# A nanobody against a cyanobacterial heavy metal transporter

The starting design was a 123-residue nanobody modelled against a heavy metal transporter from Cyanophyceae, possibly a single domain of that protein.

Target sequence: MELKLYVPDMACSACRDTITAAIQAIDPAVTVRADLETKWLQIETTAPEPRVRQVIQRAGYTIKEV

Starting nanobody: EVQLVESGGGLVQAGGSLRLFCAASGFTLGIYYISWLRQAPGKRREWVALIENDGSIFYADSVKDRFTISRDNAKNTVSLQMNSLKPEDTAIYFCARAELISGLHGFGAIVYWGQGTQVTVSS

Backbone model:
């Protein structure tokens, strides 16, 4: 399953790495690809999307619907 | 030394059941997130189930209502009860612990994997 999430406050590679680590805590096999220019994340996981969103938000990042 | 050892795999007919165990040594299992993942031949490893330190439990949609994860803190084990097994459940099953580590610019993760146990479901 592939999730695409818009994270406008993901400013740098450290932000991406923090988000990736937060998701790895629930799915250690996750693949996360981030575009720092467009602020889009692509997440390949079978973990439930609400939980994935929750761990990103608890790490301090905003997810916006577009 | 942190170690995870899976057991309980085997050959079973479709519709049957198996119970997998993950034995932890070198750490107290109940204060960590422990997950089950599986890898079918020719496919990437996929997440199956998770039990969090507070006891919260989550499943992949493909196994929901058929698999049950549970933890026995006295034995320092996590188990996965697999019911109503299907041929597509055939895979090597792994348990894992992810450890968050802090760095200069945020967090990273270290993952501890078991060796895996084979589950084969025949039709």
């Amino acid at each position: 399953m592939e999730l695409k999430l818009y994270v406008p406050d993901m400013a740098c590679s450290a932000c991406r790495d923090t988000i990736t680590a937060a998701i790895q805590a629930i799915d250690p096999a996750v693949t996360v690809r981030a575009d720092l220019e467009t602020k889009w994340l692509q997440i390949e996981t079978t973990a439930p999307e609400p939980r994935v969103r929750q761990v990103i938000q608890r790490a301090g990042y905003t997810i916006k619907e577009v | 030394e942190v170690q995870l050892v899976e057991s309980g795999g085997g050959l079973v007919q479709a519709g049957g059941s198996l119970r997998l165990f993950c034995a932890a040594s070198g750490f107290t299992l109940g204060i960590y997130y422990i997950s089950w993942l599986r890898q079918a031949p020719g496919k990437r490893r996929e997440w199956v189930a998770l039990i969090e330190n507070d006891g919260s439990i989550f499943y992949a949609d493909s196994v929901k209502d058929r698999f049950t994860i549970s933890r026995d803190n006295a034995k320092n084990t996590v188990s996965l009860q697999m019911n109503s097994l299907k041929p597509e459940d055939t895979a090597i099953y792994f348990c894992a612990r992810a450890e968050l580590i802090s760095g200069l610019h945020g967090f990273g993760a270290i993952v501890y994997w078991g060796q895996g146990t084979q589950v084969t479901v025949s039709s």

Numbering runs sequentially along each chain, without an antibody scheme, and residues belong to the binder unless labelled as the target's. All structures and binding effects described here came from computation, not from experiment.

The nanobody used both its CDR loops and its framework to cover a target helix and the loop after it. CDR3 lay along target A14, A21, Q24 and A25, while Y33 and L50 met target I26, and L37, V111 and W113 gathered around target P28. Framework W47 bridged two target loops, hydrogen bonding to target I26 and T46. Target R51 formed a salt bridge with E52 and also met Y33 and F58.

Each variant was built on the best design so far, called the template.

## 1. V111I

V111 in CDR3 rested against target P28. Isoleucine came out ahead in the prediction, and V111I entered the template. It kept the proline contact, while R45 reached target A29 and F58 reached target P48. The extra carbon probably improved the nonpolar fit.

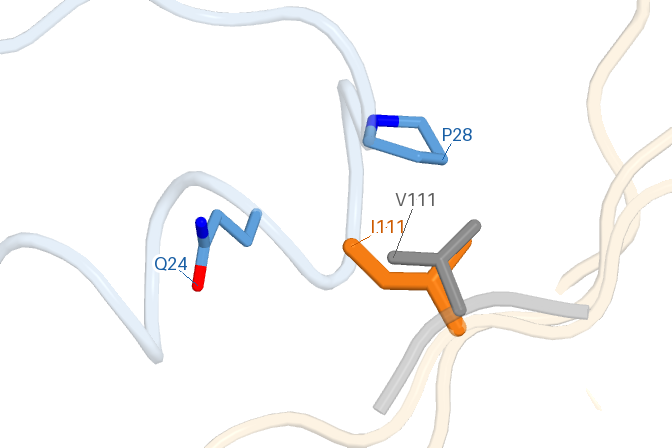
V111I beside target Q24 and P28, with the old side chain gray, the new one orange and target residues blue. Each close-up shows one of several predicted models, with close polar atoms joined by dashes; a bond that most other predictions lack is treated as absent in the text.

## 2. L100I

L100 in CDR3 touched target A21 and A25. Its isomer scored about level with the template and was not kept. I100 touched the same alanines; F107 gained target T18, and F58 lost target P48. These small helix residues apparently accepted either branching pattern.

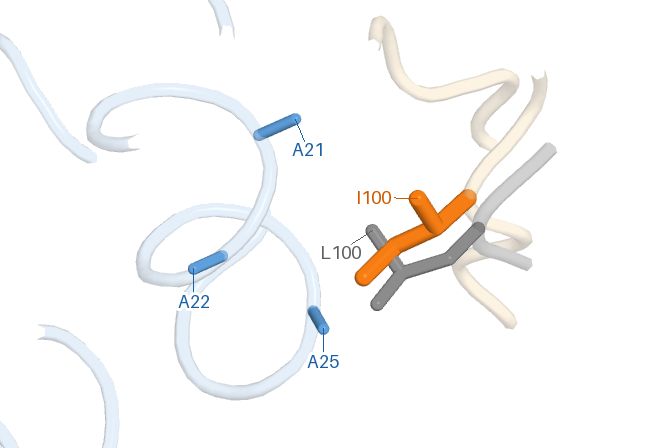
L100I with target A21, A22 and A25.

## 3. A98Y

The methyl group of A98 in CDR3 sat against target A25. Tyrosine was predicted to destabilize the complex severely. No reliable binding arrangement emerged, possibly because an aromatic ring could not fit so close to the helix.

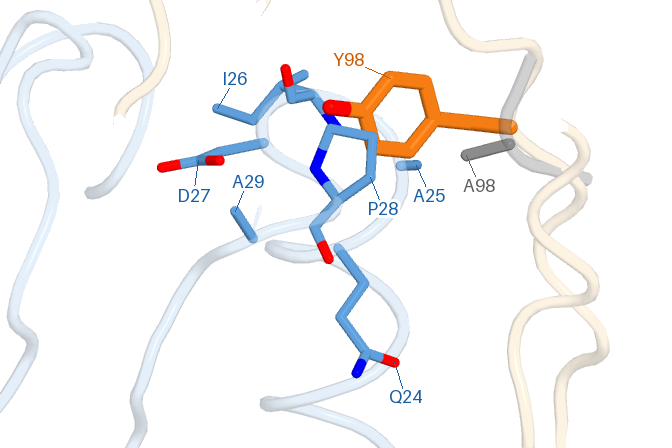
A98Y laid onto the template's pose, with target Q24 through A29.

## 4. E52W

E52 in CDR2 supplied the salt bridge to target R51. With tryptophan there, the variant scored far below the template and could not be placed with confidence. The substitution removed a complementary charge and added bulk, and either could have been responsible.

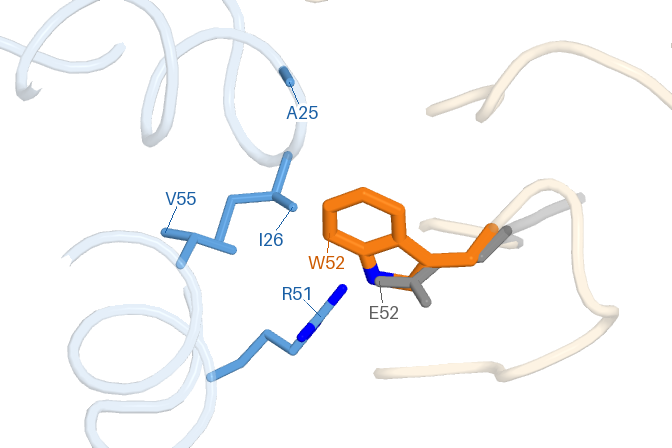
E52W laid onto the template's pose, near target I26, R51 and V55.

## 5. S102P and G103Q

Neither S102 nor G103, both in CDR3, touched the target consistently. Together, proline and glutamine were predicted to improve binding, and both were carried forward. They made no lasting contact either, but F107 now lay against target T18 and hydrogen bonded to it through its own backbone. Adding proline and removing glycine both restrict a backbone, so the pair may have steadied the loop. Their separate contributions remained unknown.

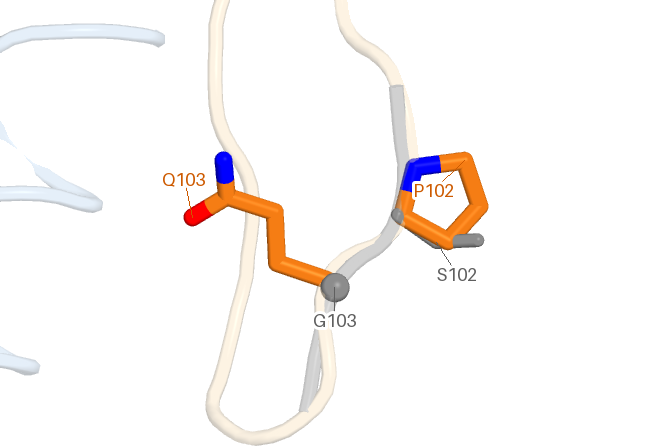
S102P and G103Q, with no target residue near enough to draw.

## 6. A109P

A109 in CDR3 nestled against target A21 and Q24. Proline was expected to hurt greatly, and the model found no convincing complex. Its ring may have crowded the helix or forced an unsuitable backbone shape at a point of direct contact.

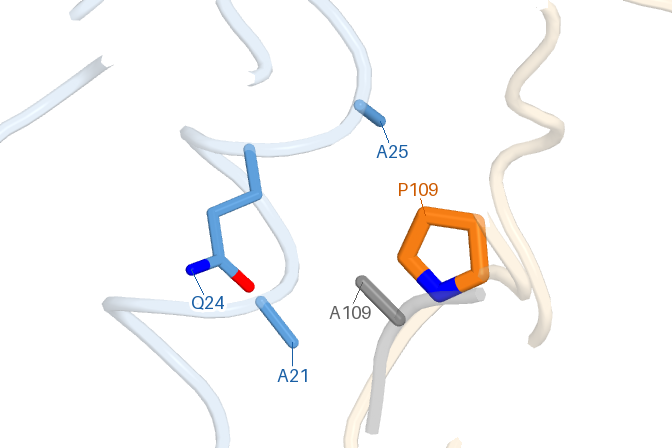
A109P beside target A21, Q24 and A25.

## 7. L29F

L29 in CDR1 had no persistent target partner. The phenylalanine variant came out behind in the prediction. F29 also stayed off the target, although Y33 gained target A25 and F107 gained target A21 and A22. These added contacts did not explain the result.

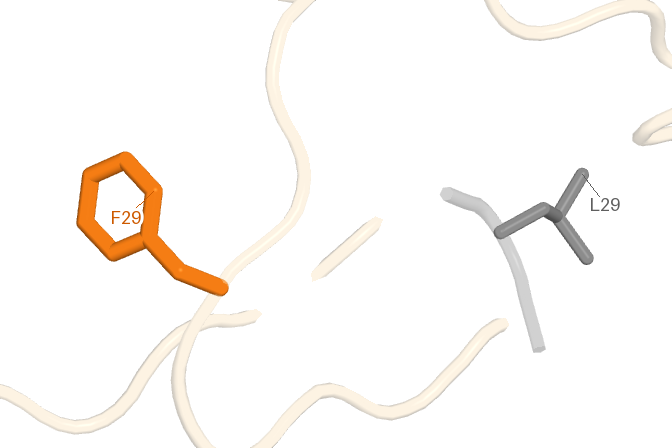
L29F with the old binder laid onto the new pose and no target residue close enough to show.

## 8. Y33W

Y33 in CDR1 leaned on target I26 and hydrogen bonded to target R51. Tryptophan was predicted to stabilize the complex and joined the template. W33 gave up the hydrogen bond but covered target A25, I26, R51 and V55. S35 gained a hydrogen bond to the backbone of target I26, W47 closed onto the same residue, and F107 reached target A21, while A98 lost its packing against target A25. The broader ring probably suited this largely nonpolar patch well enough to outweigh the lost bond.

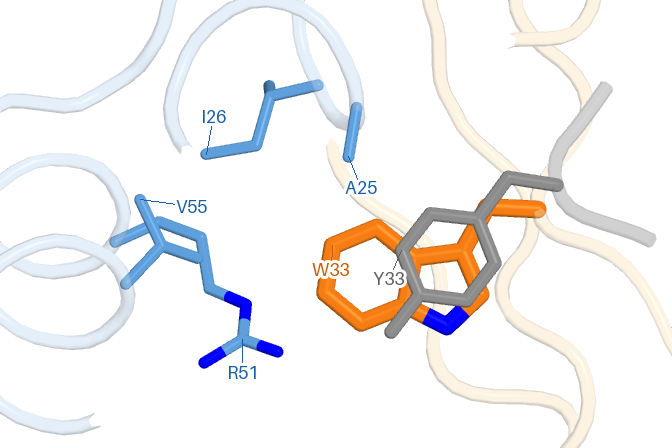
Y33W among target A25, I26, R51 and V55.

## 9. F58Y and I111Y

F58 in CDR2 lay against target R51, and I111 against target Q24 and P28. Tyrosine at both positions scored far below the template. Y58 added target P48, Y111 added a hydrogen bond to target Q24, and A98 regained target A25. However, A96 lost target P28, and F107 lost target A21 and A22. The larger residue at 111 may have displaced CDR3, though this variant could not separate the two substitutions.

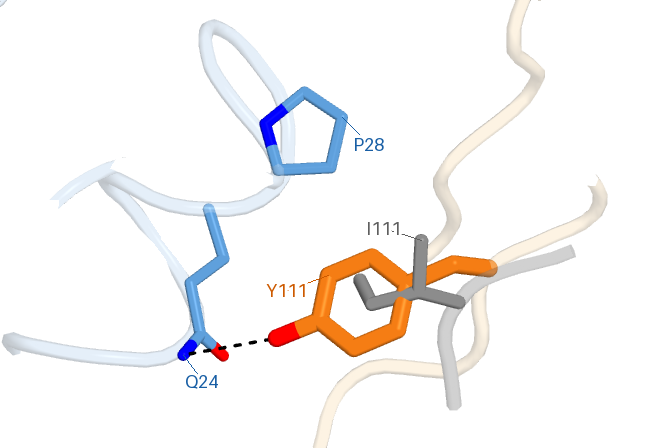
I111Y with target Q24 and P28.

## 10. L50Y and L100V

L50 in CDR2 contacted target I26, and L100 contacted target A21. The paired substitutions were predicted to impair binding. Y50 kept its partner and hydrogen bonded to target R51, but the shorter V100 only grazed target A21, and F107 lost target A21 and A22. Looser packing along the helix or crowding at position 50 could have contributed.

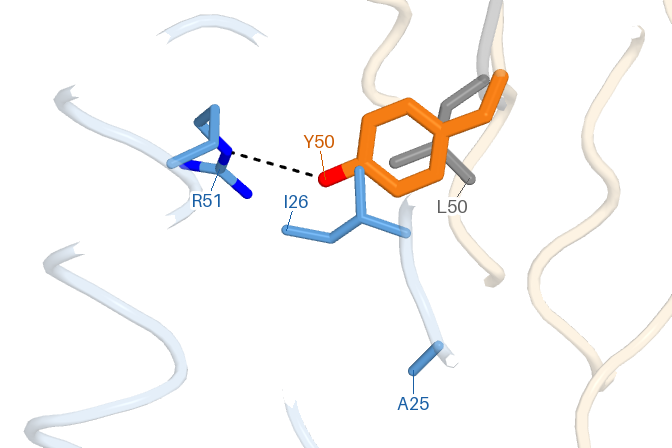
L50Y near target A25, I26 and R51.

## 11. F58P and L100G

F58 and L100 rested on target R51 and A21, respectively. Replacing them with proline and glycine left the variant far behind in the prediction, without a dependable pose. Both substitutions removed nonpolar surface and altered backbone freedom, so either might have done the damage.

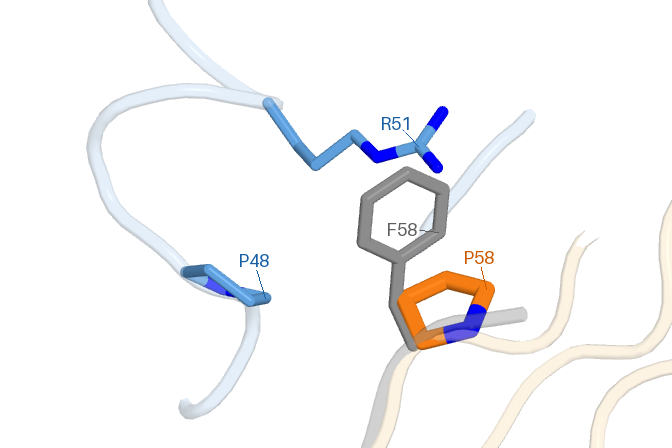
F58P beside target P48 and R51.

## 12. I111Y

I111, which touched target Q24 and P28, was now changed to tyrosine alone. This was expected to hurt badly, and the binding arrangement became uncertain. I111Y was thus sufficient for a large predicted loss without F58Y. The site seemed to have room for one carbon more than valine, but not for a phenol ring.

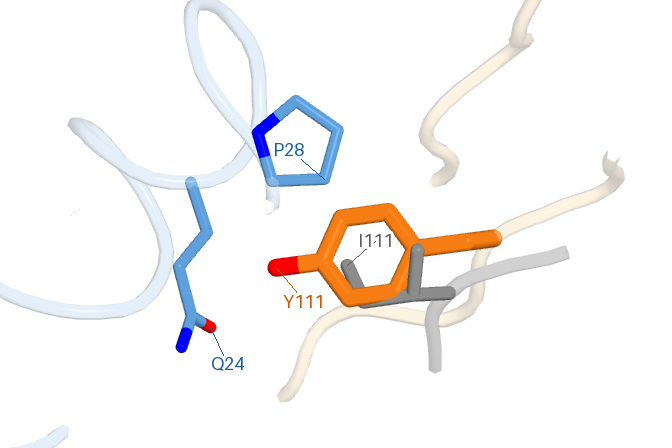
The single substitution I111Y, with target Q24 and P28.

## 13. W33M

W33 spanned target A25, I26, R51 and V55. Methionine scored below the template. It reached only target A25 and I26, and although A98 regained target A25, the S35 hydrogen bond and W47 packing at target I26 disappeared. As the comparison with tyrosine had suggested, the breadth of the ring probably mattered.

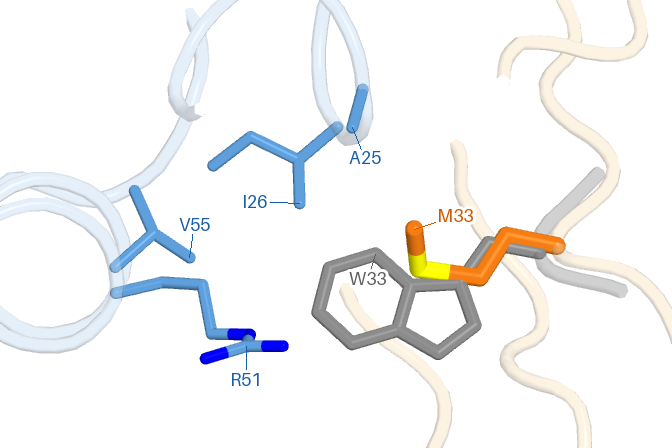
W33M among target A25, I26, R51 and V55.

## 14. Y59H

Y59 in CDR2 only brushed target P48. Histidine left predicted binding essentially unchanged, and the template retained tyrosine. H59 made no regular contact, consistent with a peripheral position that contributed little.

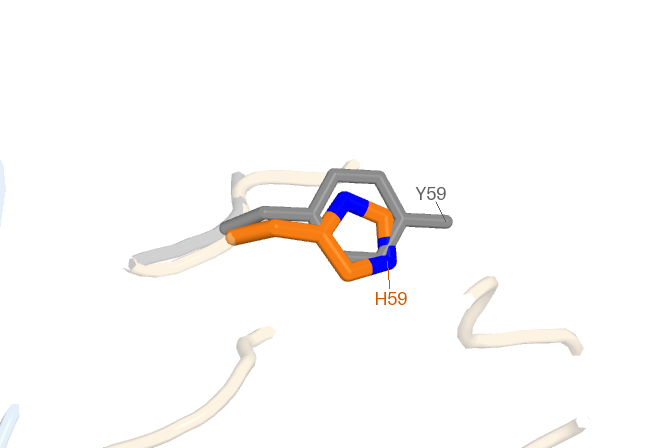
Y59H, with no target residue within drawing range.

## 15. L50Y and A98N

L50 sat on target I26, while A98 by now only skimmed target Q24 and A25. Tyrosine and asparagine together were predicted to destabilize the complex greatly, and no trustworthy pose was found. Both enlarged side chains near the end of the target helix, so crowding was plausible, but neither substitution was isolated.

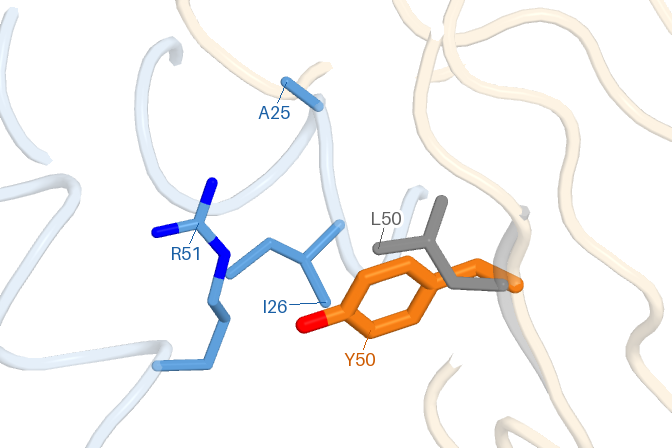
L50Y laid onto the template's pose, with target A25, I26 and R51.

## 16. L50F

Here L50, the neighbor of target I26, was the only residue changed. Phenylalanine came out far behind in the prediction. It still touched target I26, so the contacts offered no explanation; a flat ring may have fitted less well than branched leucine.

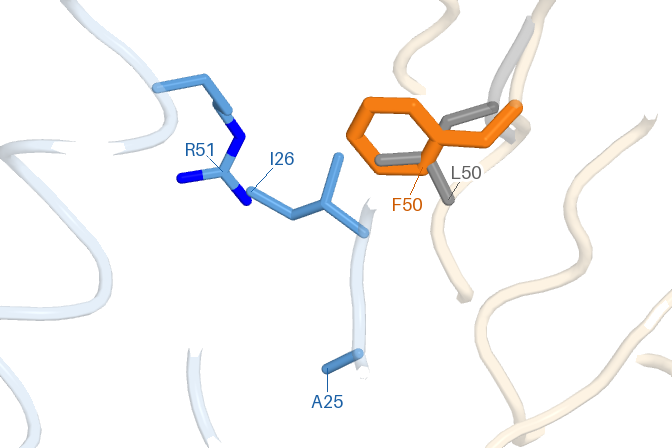
L50F beside target A25, I26 and R51.

## 17. L50Q

This substitution put a polar side chain of similar size where L50 met target I26. It was predicted to impair binding sharply. Q50 kept that contact and hydrogen bonded to target R51 and the backbone of target A25 and I26, while I111 lost target Q24. The new bonds may not have repaid the cost of stripping water from the amide.

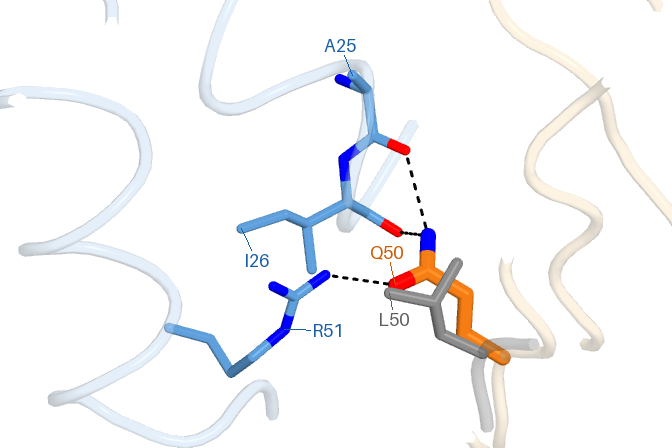
L50Q with target A25, I26 and R51.

## The final design and what the target favors

The best design was variant 8, carrying Y33W, S102P, G103Q and V111I. It scored far above the starting nanobody, with a confidently predicted interface.

Final sequence: EVQLVESGGGLVQAGGSLRLFCAASGFTLGIYWISWLRQAPGKRREWVALIENDGSIFYADSVKDRFTISRDNAKNTVSLQMNSLKPEDTAIYFCARAELIPQLHGFGAIIYWGQGTQVTVSS

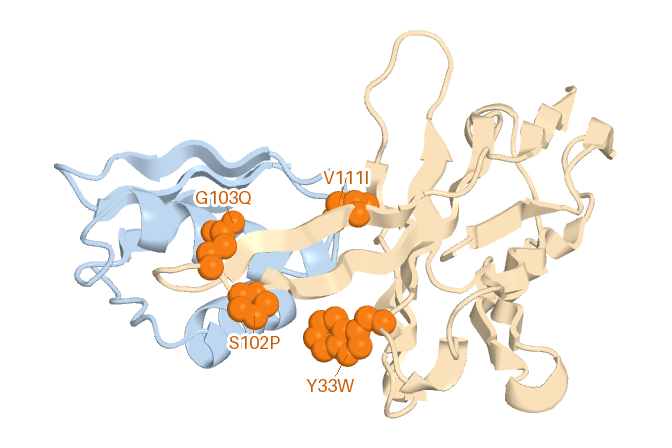
The final complex, with the target pale blue, the binder pale orange and side chains that differ from the start as orange spheres.

The predictions favor close nonpolar packing around target A25, I26 and P28, with a broad tryptophan at binder position 33, leucine at 50 and isoleucine at 111. Framework L37, W47 and W113 complete that surface, though they were never varied. Beside target R51, the favored design keeps acidic E52 and aromatic F58. Along the target helix it keeps small alanines at 98 and 109 and accepts leucine or isoleucine at 100, while the P102 and Q103 pair may help position F107.

The predictions disfavor tyrosine at 98 or 111, proline at 109, tryptophan in place of the salt bridge, and aromatic or polar replacements at 50. Extra hydrogen bonds alone are a poor guide, since several variants gained them and still fell behind. This target appears to want side chains whose size and shape match its mostly nonpolar surface.